Q: A phenylalanine stands out on a largely hydrophobic, helical face of this target, a bacterial polysaccharide biosynthesis protein with a CapD-like domain. What does that face want from a nanobody?

The target sequence: MLENKVVLITGGTGSFGNTAVPIILKNCNPAKVIIFSRDEMKQWEMAKSFKNDDRVRFFIGDVRDKDRLYRALDGVDVVIHAAATKIVPTAEYNPFECVKTNVIGAMNLIDACIDKGVEKVVALSTDKASSPINLYGATKLASDKLFVAGNSYSGEHSTKFSVVRYGNVMGSRGSVIPFFMQMRNDDFYTYY

The starting nanobody: DVQLVESGGGLVQAGGSLGLSCAASGTLFRIVMEGWYRQAPGKQREMVATSTNGRITIYADSAKGRFTISRDNAKNTVYLQMNSLKPEDTAVYYCNYIDLDRSGDVNIYWGQGTQVTVSS

Predicted structure:
């Protein structure tokens, strides 16, 4: 349930954000939706679509910059992590960037969300890495496992982590309804 | 200069066990991910097991329940205990370290490989 919640979406100018943000604004009555992404031009273009909707805010940042995350997460209730899912073809040609995004970025986001008291974090996962699993595939699996393991590191903190397969939400049904049903659940949940 | 040296490979009969180790020499600042990969002749290198500095472990489906990855942080050594070995486990096994250096840059290191041969 996103009603009256402050929602931050990493990679929010990508395909997920462009699809999900209008749906959230129309159907979920959020207090605020923060688009967190690197690309200032895409943010500027996306901002035109919302015609001064006071609930939409844009924040230039990168999950690899932990200090920037701390600033962006102030007052945030729910995080949807979509940044890591977009780099599959490029990451196979640049393994250093893949590790930074999938491993370092995940650890930064998990730590920052716990420290800033985020209520719920939903990480979007791509389809399973094909067999045989290469180094890039291993970093994708590590990201998923790190977010699930975040529930063990929360300890006394209330932050809950779950992983949802992006392809199943967007590709097979064309509906985000199962995704939002998972966000209402207090138990962590993984589509695998 | 970082070098990874695998050891523990060899010939073993099906159903047997082997323990692999990978010792890192040189300056590593912060290991964020370590793992074992294998490559059989004519096949792509594939992940067998990986770990993120004690936070999580991941096994390939073919290794799950039979193989165990572990690390000795004091020695910068990662291990792979392989039990219930099968002929299809025959491959060159490579260790992999991913290090985040003092400048914040990621460095990826591979060992030279150690041969594991499982006879039927």

A: Every effect on binding described here comes from a computed assessment of the interface rather than an experiment, and the structures are computed too. Numbering runs sequentially along each chain, without an antibody scheme.

That phenylalanine is target F96. The nanobody's CDR3 covers it along with target P95, V99 and K100. CDR1 meets target I104, M107 and A138, CDR2 lies along the stretch from L141 to Y153, and the framework reaches P132, I133 and L135.

Q: What does V106D in the binder's CDR3 do?

A: Predicted binding is far weaker. Binder V106 rests against target F96, V99 and K100, whereas the aspartate design has no reliable placement. Burying a charge beside those hydrophobic groups probably costs more than the lysine can repay. The starting design remains the parent, meaning the best so far and the basis for each new swap.

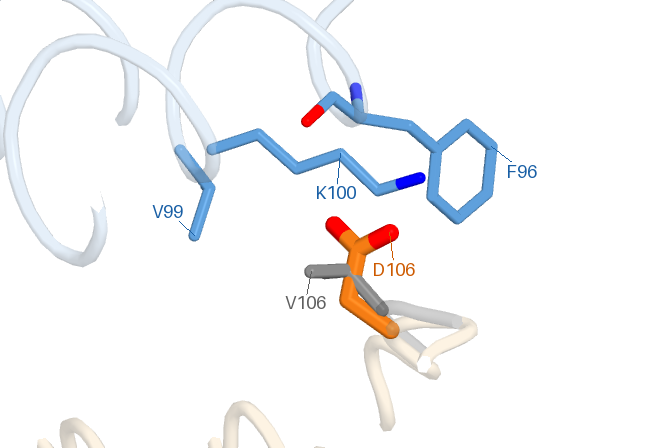
V106D is laid onto the parent's pose, with the old side chain gray, the new one orange, and target F96, V99 and K100 blue. These views use one predicted model apiece and draw its polar contacts as dashes; the text goes by what most predictions agree on, which may be fewer bonds.

Q: And G104D, in the same loop?

A: It ranks about level with the parent and is not kept. Binder G104 only grazes target K100, while D104 makes a backbone hydrogen bond to it, with no evident benefit.

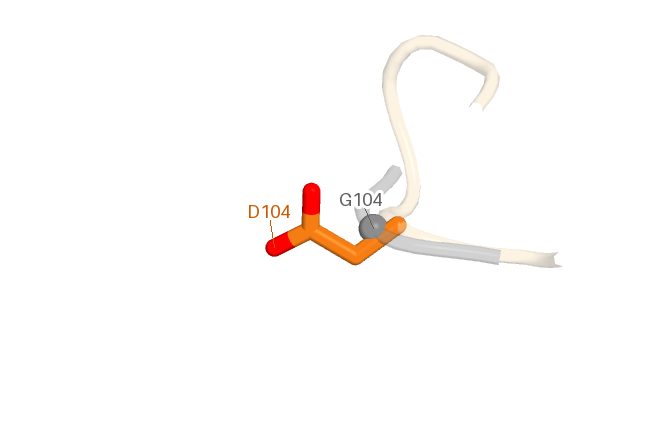
G104D is shown, with no target residue near enough to draw.

Q: How does V106W fare?

A: This design ranks worse, so valine stays. Tryptophan keeps valine's contacts with target F96, V99 and K100 and also reaches I104. Taken with the aspartate result, this suggests the spot suits a side chain that is both nonpolar and compact.

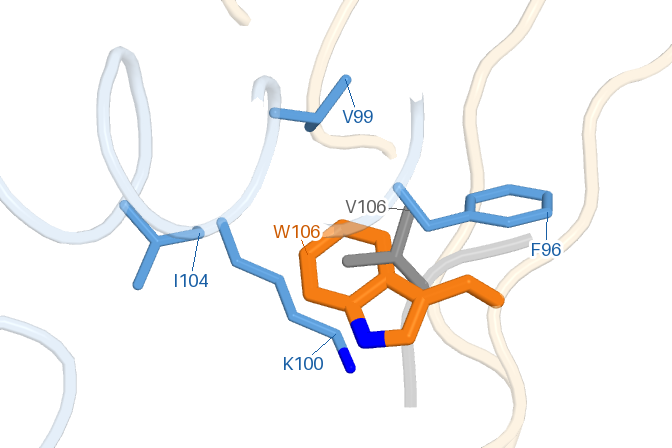
V106W is shown with target F96, V99, K100 and I104.

Q: What about I108L, further along CDR3?

A: It is predicted to bind more weakly and is dropped. Binder I108 spans target P95, F96 and L135, but leucine retains only F96. New contacts from binder M47 to target P132 and binder I98 to target L135 do not compensate. The two side chains are isomers, so the position of the branch likely matters.

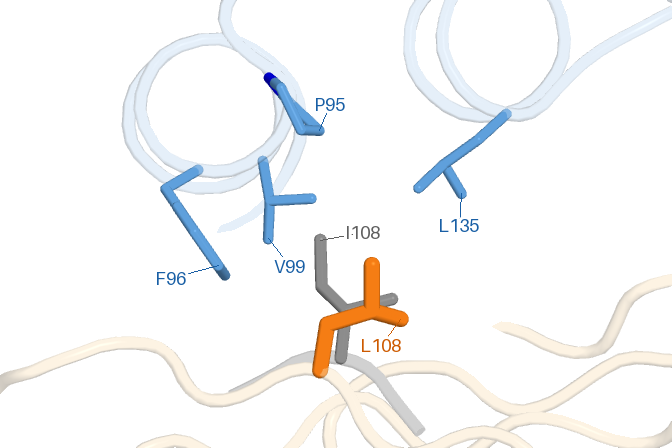
I108L is shown with target P95, F96, V99 and L135.

Q: What happens with the binder's N96F, at the base of CDR3?

A: The design ranks far worse, leaving the parent in place. Binder N96 just brushes target L135, and with phenylalanine the complex cannot be modelled with confidence. So light a contact explains little, though there may be no room for a ring.

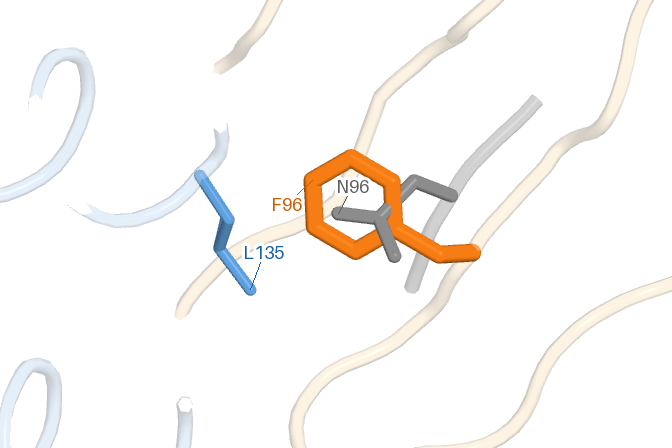
Binder N96F is shown beside target L135.

Q: And L100Y, also in CDR3?

A: Predicted binding is stronger, and this design becomes the parent. Tyrosine lies against target I104, just as leucine does. Elsewhere, binder M47 gains a contact with target A138, and binder N53 with target M107. The gain might reflect a small resettling of the interface, since the local partner is unchanged.

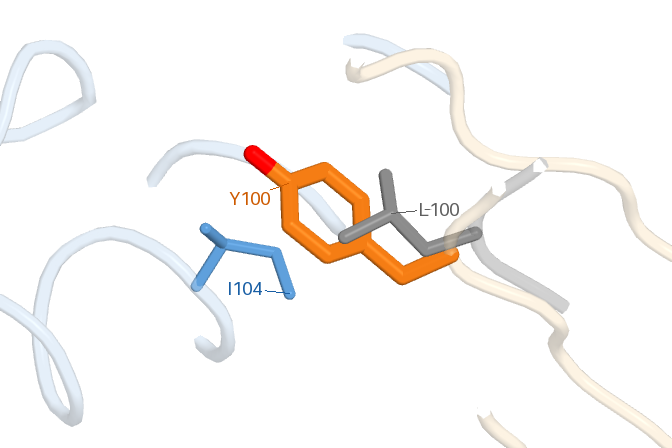
L100Y is shown beside target I104.

Q: Over in CDR2, what does T52V do?

A: It is superior by the score, so the parent now carries both L100Y and T52V. Threonine and valine each touch target A142 and L146. The swap replaces a hydroxyl with a methyl while preserving the branched shape, which plausibly suits those nonpolar neighbours.

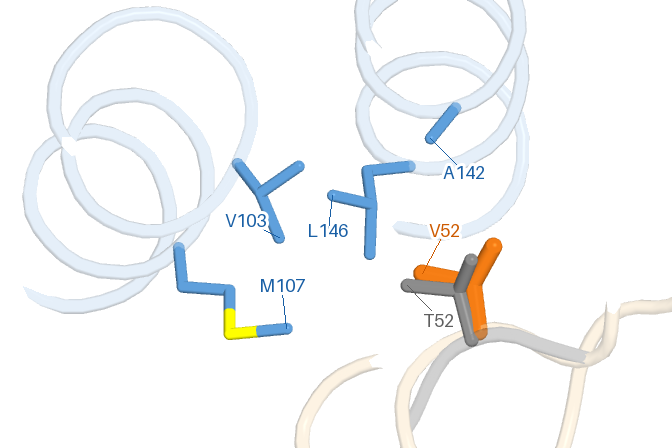
T52V is shown with target V103, M107, A142 and L146.

Q: What about N53S, next door?

A: Predicted binding is essentially unchanged, and asparagine stays. Both small polar residues contact target M107, so the amide appears to offer nothing special.

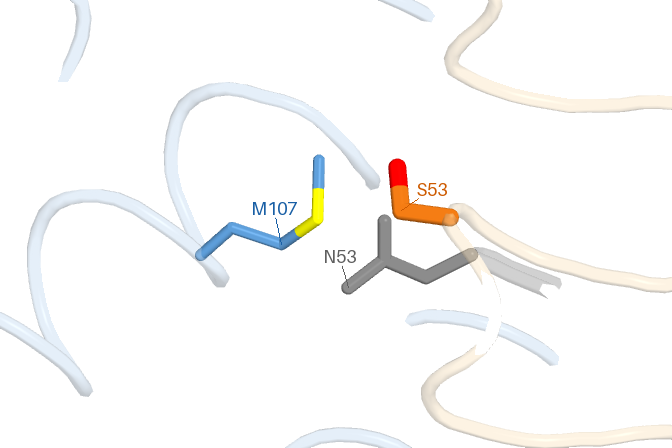
N53S is shown beside target M107.

Q: Back in CDR3, how does Y100N compare?

A: It ranks about the same, and the parent keeps tyrosine. Asparagine still meets target I104, which argues against the aromatic ring as the source of the earlier gain.

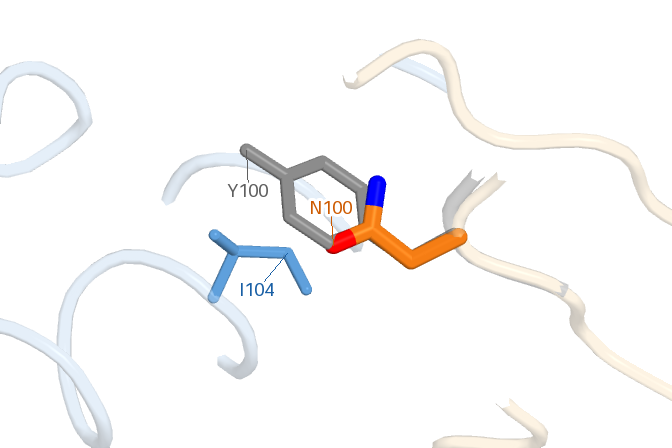
Y100N is shown beside target I104.

Q: And a charge there, with Y100E?

A: Again the ranking hardly moves, and tyrosine stays. Glutamate keeps the contact with target I104, although binder V32, E46 and M47 lose their packing against target M107, P132 and I133, respectively. Tyrosine, asparagine and glutamate all have a polar group that leucine lacks, so perhaps this position is partly exposed to water.

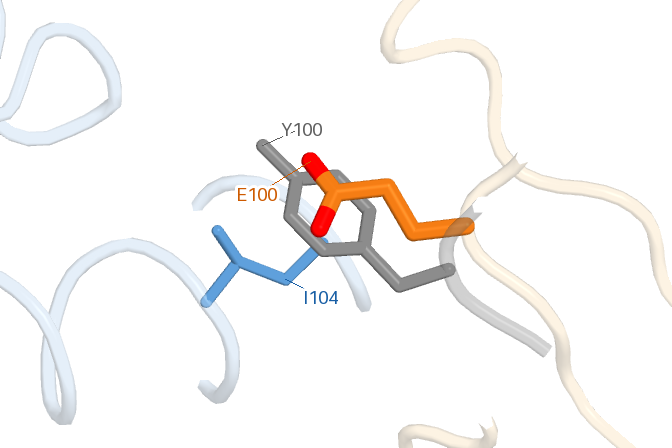
Y100E is shown beside target I104.

Q: What does I98Q do in that loop?

A: It is inferior by the score and is set aside. Binder I98 sits against target V99, while glutamine loses that contact and only skims L135. Binder I108 also loses target P95, though binder R55 gains a backbone hydrogen bond to target Y153. Hydrophobic packing here seems to help seat CDR3.

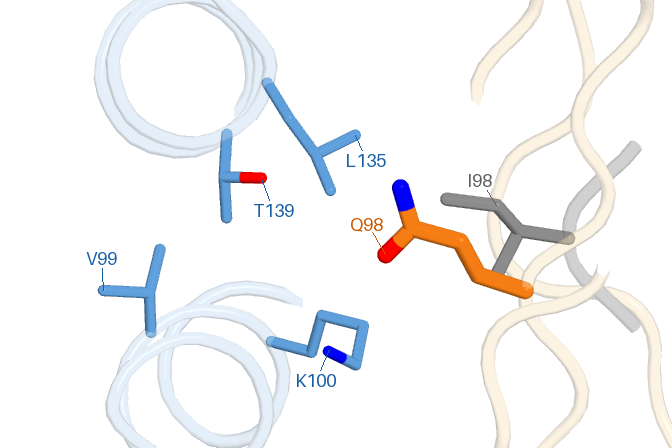
I98Q is shown with target V99, K100, L135 and T139.

Q: How about I56Y in CDR2?

A: The design roughly ties with the parent and is not carried forward. Binder I56 lies across target K145, L146 and A149. Tyrosine keeps only A149 of these and hydrogen-bonds to target Y153, which binder R55 no longer packs against. The new bond may offset the lost packing.

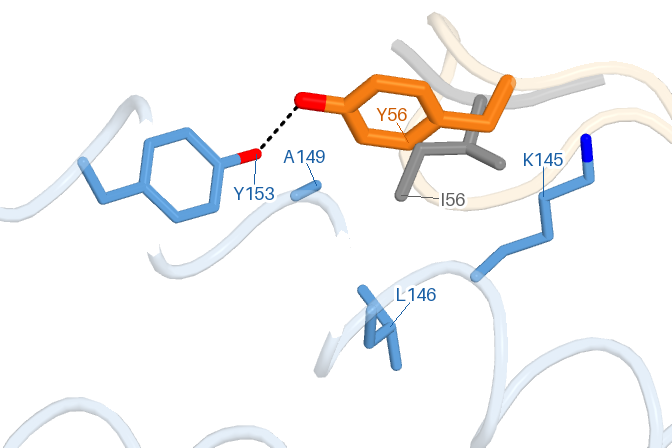
I56Y is shown with target K145, L146, A149 and Y153.

Q: And M33A in CDR1?

A: It is predicted to bind far more weakly, so methionine stays. In the parent, binder M33 nestles against target A138 and A142, while the alanine design yields no trustworthy pose. Those small target residues probably leave a hollow that a long, flexible side chain fills.

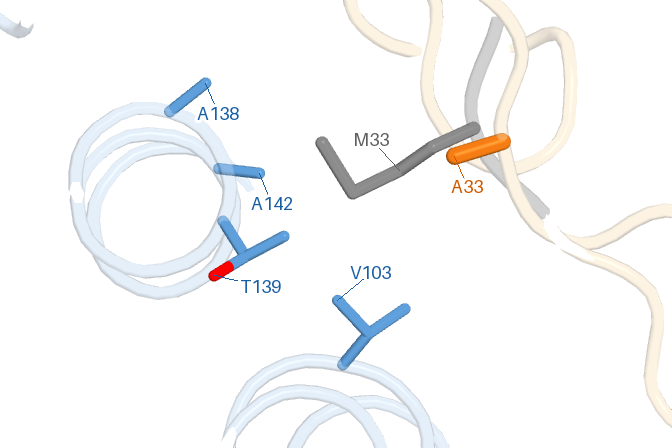
M33A is shown with target V103, A138, T139 and A142.

Q: What does G104D do on the current parent?

A: As before, predicted binding is about the same, and glycine stays. A glancing contact with target K100 again becomes a backbone hydrogen bond, and binder R55 adds one to target Y153. Extra hydrogen bonds alone need not improve a design.

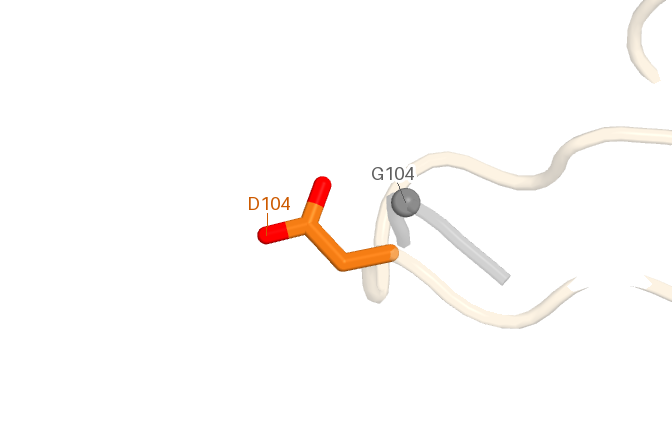
G104D is shown, with no target residue close enough to appear.

Q: What about V52L in CDR2?

A: It ranks on a par with the parent, which keeps valine. Leucine also contacts target A142 and L146, but binder N53 loses target M107 and binder I56 loses target L146. The extra bulk seems tolerated, possibly by nudging its neighbours aside.

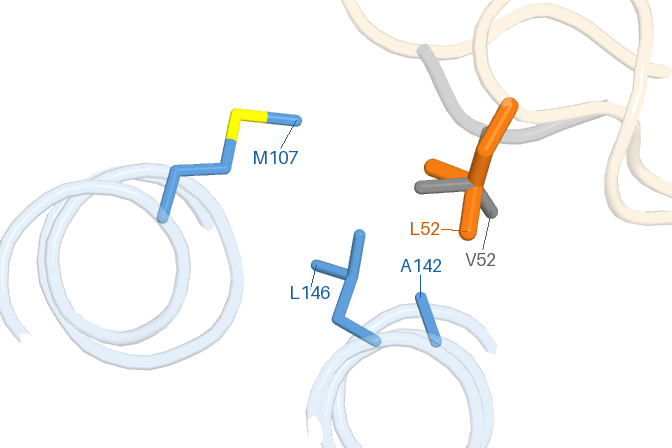
V52L is shown with target M107, A142 and L146.

Q: Which design is best overall?

A: The one carrying L100Y and T52V. It ranks far better than the start, and its predicted interface is moderately confident.

Its sequence: DVQLVESGGGLVQAGGSLGLSCAASGTLFRIVMEGWYRQAPGKQREMVATSVNGRITIYADSAKGRFTISRDNAKNTVYLQMNSLKPEDTAVYYCNYIDYDRSGDVNIYWGQGTQVTVSS

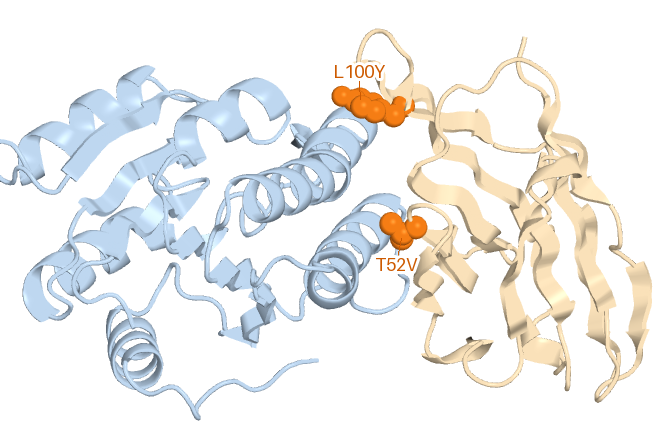
The whole final complex is shown with the target pale blue, the binder pale orange, and the side chains changed by T52V and L100Y as orange spheres.

Q: So what does this target want from a binder?

A: The predictions favor closely fitted hydrophobic side chains. Binder M33 supplies length against target A138 and A142, binder I98 covers target V99, and binder V106 and I108 bring compact, branched shapes around target F96. At binder position 52, nonpolar valine or leucine suits target A142 and L146.

There is more freedom at binder position 100, where tyrosine, asparagine and glutamate rank alike and tyrosine outranks leucine. Binder positions 53, 56 and 104 tolerate the swaps tried without gaining from them.

On the binder, the predictions argue against aspartate or a bulky ring at 106, leucine at 108, glutamine at 98, phenylalanine at 96, and trimming M33 to alanine.